# Substitutions in a minibinder against an SMI1 / KNR4 family protein

The target is an SMI1 / KNR4 family protein from Planctomycetia.

Target sequence: MMGALNEKILAAVLAHEDTNLSPPATVKAIDAFEKKHNFRFPLSHREFLLQGNGGEVGYARLFGVGESDHMSLEWHVTEMRPELESMAQGPVMPFANDWGGSYFCYDLQKADSNGEYPVLFWNHEYSEEPEDLPLVWSDFAANFVEFLQKIIS

Starting binder sequence: MIILKLHFSRLSDELEKELISILERILSENPDEDLVVHVSVYRRRGKYHLSVGVKKRNRPPTYYAETASDTEEDLLEDFEEILREHLEKVSR

In silico complex, binder last:
Amino acid sequence: MMGALNEKILAAVLAHEDTNLSPPATVKAIDAFEKKHNFRFPLSHREFLLQGNGGEVGYARLFGVGESDHMSLEWHVTEMRPELESMAQGPVMPFANDWGGSYFCYDLQKADSNGEYPVLFWNHEYSEEPEDLPLVWSDFAANFVEFLQKIIS
Amino acid sequence: MIILKLHFSRLSDELEKELISILERILSENPDEDLVVHVSVYRRRGKYHLSVGVKKRNRPPTYYAETASDTEEDLLEDFEEILREHLEKVSR
């Protein structure tokens, strides 16, 4: 259950002028993704999808559930998750990008007691040369709500 | 008014200037539209990745396309073609 502060933050994000989302996701589509990928959305992210199924939020593009096209989480997970994990210390789940080929991912091995994950940033600019690889991952946010706050600031 | 959101990564200064020049020329043909235009171009593994989104401000839908090309010439050609197509669609 989200606290009153988290609900207030999500409402502010949804009202922000740089938030432009597809119509709400269905529970069926969310559950199908979770089952297929053995993944559970943080409650805050699930609630956000039920308000809007991906799109522009601040400077980021959040992926939606359902159709497998370039706007969908399924496409990006299928196309990028293997490479992201090959450079990571454990399983990650991409859920957004910066419009420019760099990804925001959940660190799945570090779930907190509420089922929230830290958010990591994968910077594609550091992904191709061996000497740059130590820089490819950075910490971005403690959870999905903090992620949303940072991308709209 | 037109809001531009540009994301360029790992491109030469010359290529960035050409992309901006094309963008400005094409958008000048539609100076009164209330638009948001997203353009992303980055180079990865020898390919130029292009993403173009166009929408009217505060309205769905976004007309959105992505491509990848092997050369700067193909990138620039794809950019102009996609941008013009999306602007035509949004103006209907």

All structures and binding effects described here are computed, and confirming them would take experiments.

## Salt bridges on the binder's strands and loops

Trial 1 puts proline in place of the binder's Arg44 and is predicted to be damaging. The arginine, on strand 2, forms a salt bridge with the target's Glu83, whereas the proline variant cannot be placed on the target with confidence. Proline removes the charge and also lacks the backbone NH that strands use for pairing, so either effect could be responsible. The starting design remains the running best.

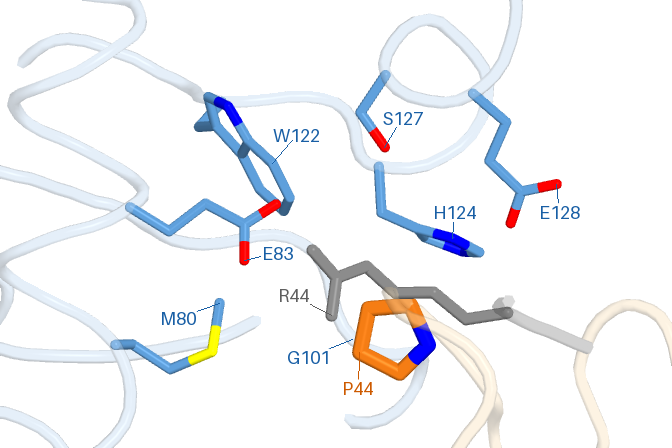
Proline in place of binder Arg44 near target Glu83, Trp122 and Glu128, with the old side chain in gray, the new one in orange and target residues in blue. Here and below, any dashes link polar atoms that lie close in one sampled model; only those that persist from model to model count as bonds in the text.

In trial 2, leucine in place of Glu66 on binder strand 4 is predicted to be tolerated, with no clear gain. The glutamate pairs with target Arg61 and rests against His70. Leucine gives up the salt bridge, keeps His70 and reaches the target's Trp75, so the new nonpolar contact may roughly offset the lost charge pair. Glu66 stays.

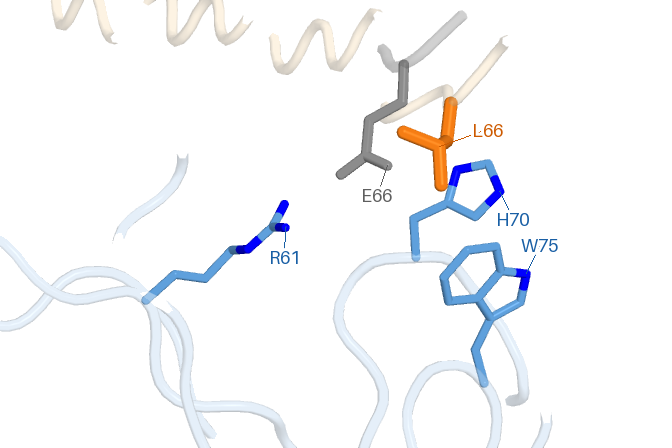
Leucine in place of binder Glu66, with target Arg61, His70 and Trp75.

Trial 3, glutamate in place of the binder's loop residue Arg57, leaves predicted binding about the same. The salt bridge to target Glu17 disappears, and the glutamate finds no lasting partner. Exposed charge pairs compete with water and often contribute little, which may be the case here. The substitution is not kept.

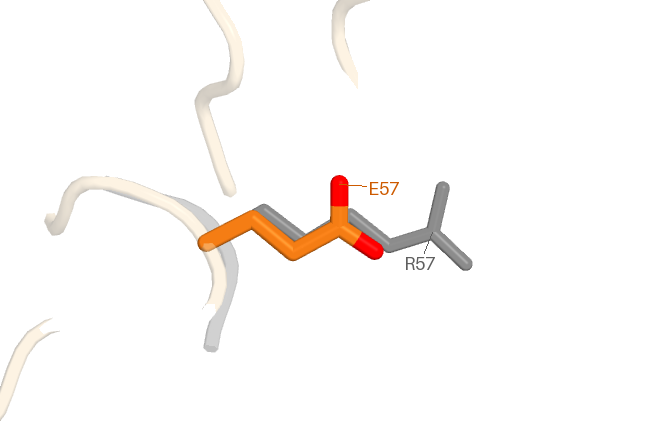
Glutamate in place of binder Arg57, with the old binder overlaid on the new pose and no target residue near enough to draw.

The calculation is indifferent to trial 4, arginine in place of Lys5 on binder strand 1. Both side chains form salt bridges with the target's Asp18 and Glu56, and arginine adds some packing against Asp18. Either positive residue appears to serve this acidic pair, and Lys5 is retained.

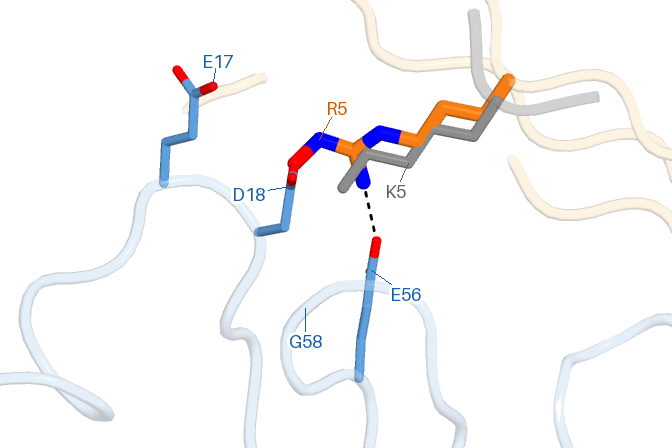
Arginine in place of binder Lys5, with target Glu17, Asp18 and Glu56.

## Strand 2 and the binder's periphery

Tryptophan in place of Tyr42 on binder strand 2, in trial 5, is predicted to bind more tightly. Both rings lie against the target's Gly100, Gly101 and His124. Glycines leave the backbone exposed, and the broader indole probably covers that surface more fully. The binder's nearby Arg44 also gains packing against target Trp122 and Glu128 and a hydrogen bond to Ser127, so part of the benefit may be indirect. This variant becomes the running best.

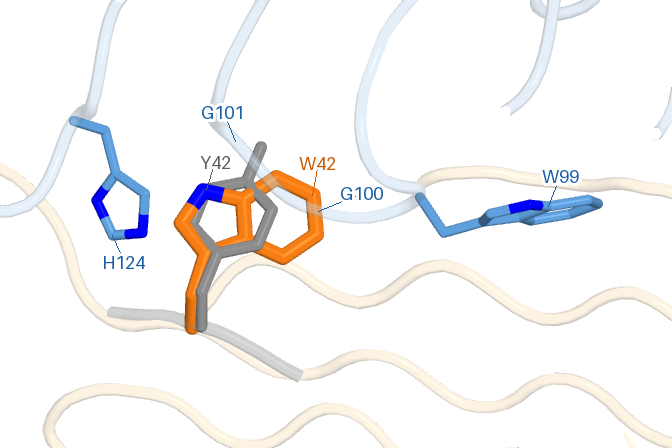
Tryptophan in place of binder Tyr42, with target Trp99, Gly100, Gly101 and His124.

Trial 6 introduces isoleucine in place of Leu75 in binder helix 2, with no predicted gain or loss. Neither residue makes sustained contact with the target, and the two are alike in size and hydrophobicity. The running best is unchanged.

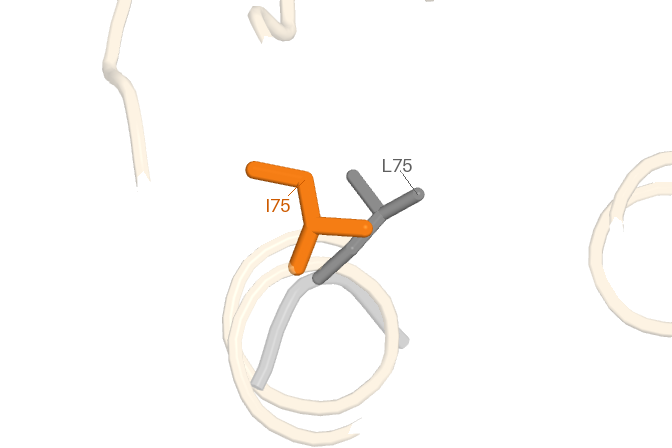
Isoleucine in place of binder Leu75, with no target residue near enough to draw.

In trial 7, glutamate in place of the binder's loop residue Arg59 is predicted to be neutral. The arginine only grazes target Asn20, and the glutamate has no persistent contact. Binder Arg45 also stops packing against target Glu128, without evident cost. Position 59 seems too peripheral for its charge to matter much, and arginine stays.

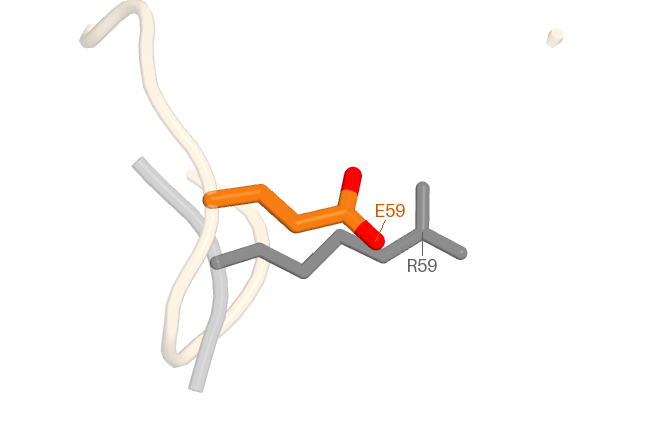
Glutamate in place of binder Arg59, with no target residue near enough to draw.

## The acidic patches and the surface around target Met71

Trial 8 combines four binder substitutions: lysine in place of Arg10, lysine in place of Arg44, arginine in place of Lys55 and valine in place of Tyr64. The result is a large predicted gain. In its loop, Lys10 preserves the packing and the hydrogen bond to the backbone of target Glu125. Lys44 keeps the salt bridge to target Glu83 but loses the arginine's contacts with Trp122, His124, Ser127 and Glu128. On strand 3, Arg55 still lies against target Asn20 and adds a salt bridge to Glu56. The loop residue Val64 touches only target Met71, whereas tyrosine also meets His70 and Trp99 and hydrogen bonds to Arg61.

The new salt bridge may help, and the smaller valine may let the surfaces settle together. With so much contact lost, however, the contacts do not readily explain the size of the gain, and no single substitution can be credited. All four enter the running best.

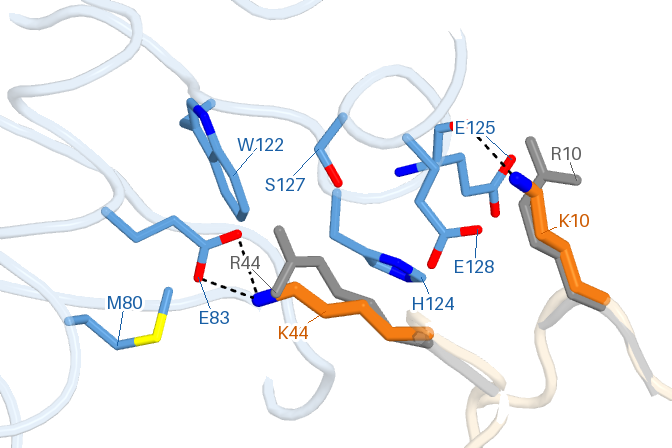
Lysine in place of binder Arg44 and of Arg10, with target Glu83, Trp122, His124, Glu125, Ser127 and Glu128.

With arginine in place of Lys44 and isoleucine in place of Pro61, the binder of trial 9 is more likely to bind, by the model. Arg44 keeps the bridge to target Glu83 and recovers Trp122, Ser127 and Glu128, as suits a broad guanidinium group that can both pack and donate hydrogen bonds. The loop proline has no stable contact, but Ile61 settles against the target's hydrophobic Met71 and Trp99. Elsewhere, binder His38 and Arg55 gain packing on target Glu56, while binder Pro60 leaves target Leu21. Either substitution could account for the improvement, and both are carried forward.

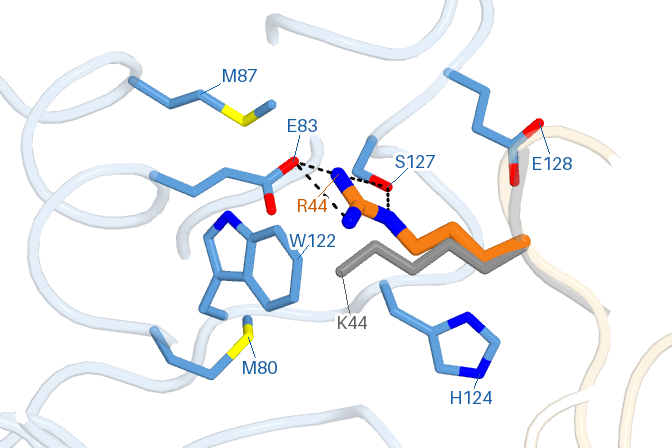
Arginine in place of binder Lys44, with target Glu83, Trp122, Ser127 and Glu128.

Trial 10, methionine in place of Arg44 together with serine in place of Glu66, is disfavored by the calculation. Binder Met44 touches only target His124, giving up Glu83, Trp122, Ser127 and Glu128. Ser66 keeps target His70 but loses the salt bridge to Arg61, and binder Arg55 no longer packs against target Glu56. Since leucine at position 66 drops the same bridge without predicted harm, position 44 is the likelier cause, although serine also lacks leucine's compensating contact. Neither substitution is kept.

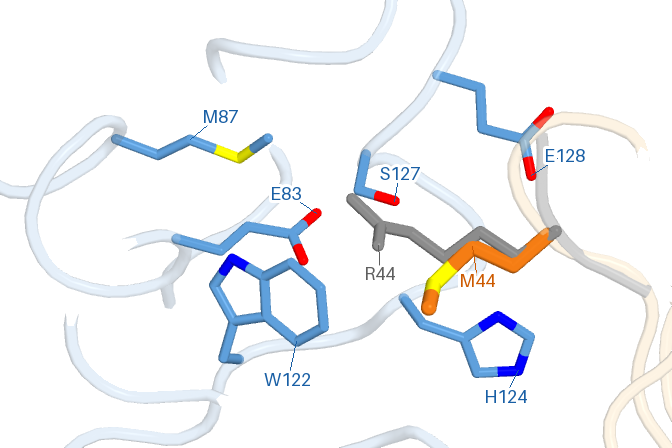
Methionine in place of binder Arg44, with target Glu83, Trp122, His124 and Glu128.

Isoleucine in place of the binder's Val64 makes little predicted difference in trial 11. In the running best, valine now packs against target His70 and Met71 and has a backbone hydrogen bond to His70. Isoleucine keeps Met71 but exchanges His70 for the target's Arg61. Binder Ile61 loses its own contact with Met71, and binder Arg55 its packing on Glu56. The extra carbon seems to rearrange the packing without improving it, so Val64 remains.

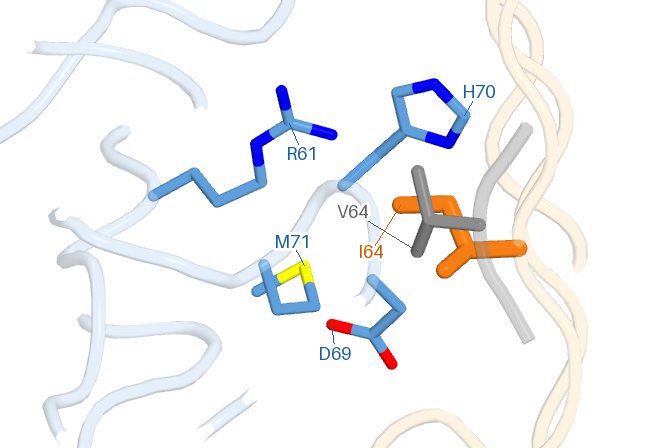
Isoleucine in place of binder Val64, with target Arg61, His70 and Met71.

## The target's Gly100–Gly101 loop

Trial 12 places threonine in place of the binder's Trp42 and is predicted to bind far more weakly. Threonine reaches target His124 but neither Gly100 nor Gly101. Binder Arg44 loses its hydrogen bond to target Ser127, and Arg45 its packing on Glu128. New contacts from binder His7, Lys10 and Pro60, to target Gly100, Glu128 and Leu21 respectively, do not compensate. The large ring probably both covers the glycines and supports the neighboring arginines, and it is retained.

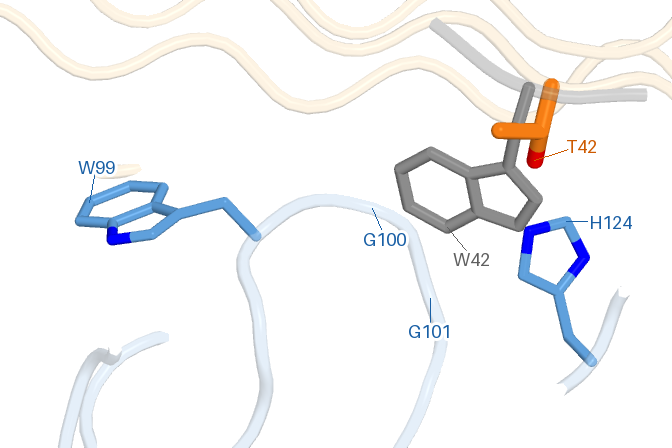
Threonine in place of binder Trp42, with target Trp99, Gly100, Gly101 and His124.

In trial 13, serine in place of Trp42 and glutamine in place of Ala65 give a predicted loss. Ser42 only brushes target Gly100 and His124, and binder Arg44 again loses Ser127, although binder His7 picks up Gly100. On strand 4, Gln65 packs against target His70, which alanine scarcely reaches, and binder Glu66 gains a backbone hydrogen bond to that histidine. These additions may explain why the loss is smaller than with threonine, but the effects are not separated. The running best stands.

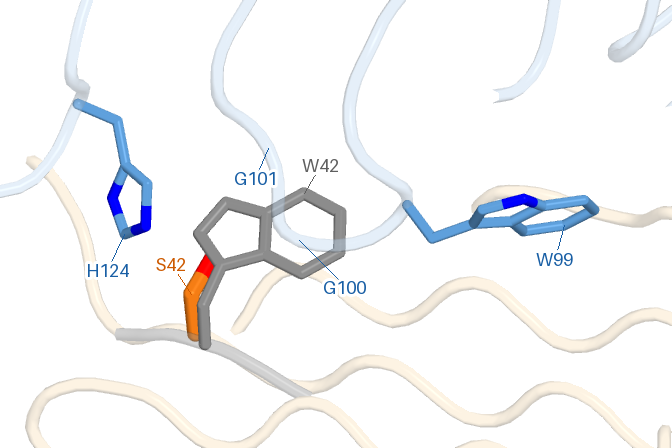
Serine in place of binder Trp42, with target Trp99, Gly100, Gly101 and His124.

## The binder's strand 4 and helix 2

Methionine in place of the binder's Glu66 is predicted to be advantageous in trial 14. The salt bridge to target Arg61 is lost, but Met66 packs against His70, Trp75 and His76 and forms a backbone hydrogen bond to His70. Binder Pro60 regains target Leu21, while binder Ile61 loses Met71. The long, flexible side chain plausibly fits these aromatic rings better than leucine, which falls short of His76, though leucine is modelled in an earlier design. Met66 joins the running best.

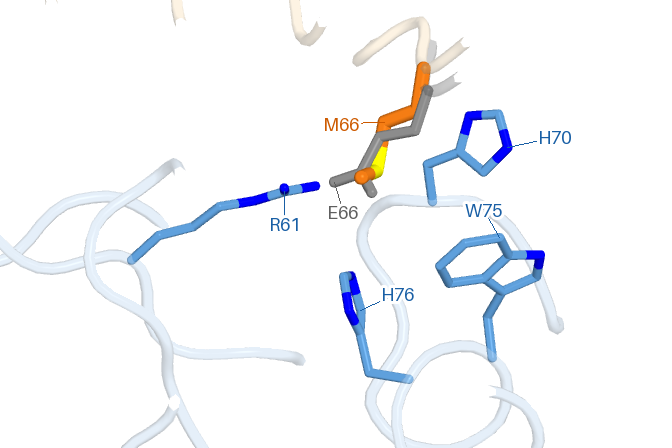
Methionine in place of binder Glu66, with target Arg61, His70, Trp75 and His76.

Trial 15, lysine in place of Glu77 in binder helix 2, is predicted to be tolerated without benefit. Neither side chain engages the target, which probably explains why reversing the charge matters so little. Binder Pro60 loses contact with target Ser22, to no apparent effect. Glu77 stays.

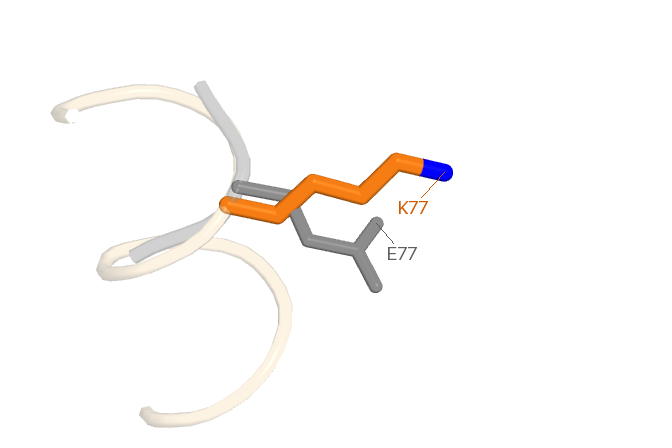
Lysine in place of binder Glu77, with no target residue near enough to draw.

Trial 16 applies isoleucine in place of the binder's Leu75 to the current running best, and predicted binding is essentially unchanged. As in trial 6, this helix position has no regular contact with the target. Leucine is kept.

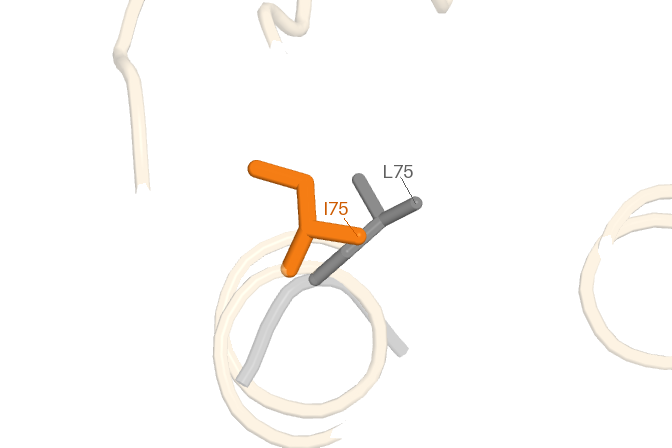
Isoleucine in place of binder Leu75, with no target residue close enough to show.

## The full interface

The best design overall comes from trial 14 and is predicted to bind far more tightly than the start, with a confidently modelled interface. It carries Lys10, Trp42, Arg55, Ile61, Val64 and Met66, with Arg44 restored.

Final binder sequence: MIILKLHFSKLSDELEKELISILERILSENPDEDLVVHVSVWRRRGKYHLSVGVRKRNRPITYVAMTASDTEEDLLEDFEEILREHLEKVSR

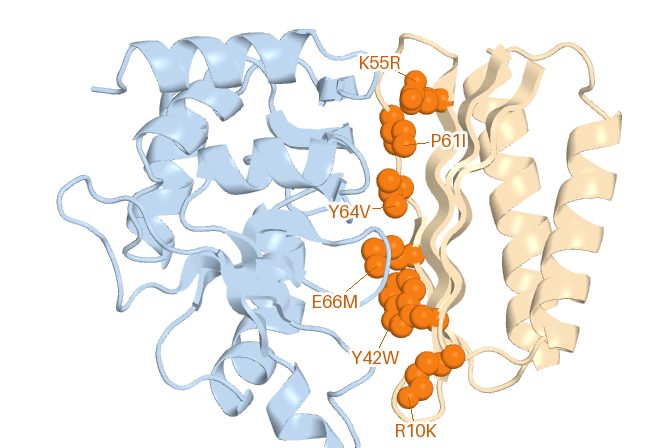
The final complex, with the target in pale blue, the binder in pale orange and side chains that differ from the start as orange spheres.

The predictions favor a large aromatic at binder position 42, with tryptophan ahead of tyrosine, to cover the target's Gly100, Gly101 and His124. Beside it, they favor a positive residue at 44 to pair with target Glu83, and arginine there also reaches Trp122, Ser127 and Glu128. At 66 they favor a long nonpolar side chain against the target's His70, Trp75 and His76.

Other features belong to the favored design without being shown to help individually. Binder Ile61 lies on target Trp99, and Val64 on Arg61, His70 and Met71. Positive side chains face the acidic target residues: Lys5 and Arg55 at Glu56, Lys10 at Glu125, and Arg45 at Glu83 and Glu128. Binder Ser9 hydrogen bonds to target His124 and Glu125, His38 to Glu56, and Ser40 to the Trp99 backbone.

The substitutions tried at binder positions 57, 59, 75 and 77 offer no predicted benefit. The calculations argue against small polar residues at 42, against proline at 44 and, less directly, against removing the positive charge at 44.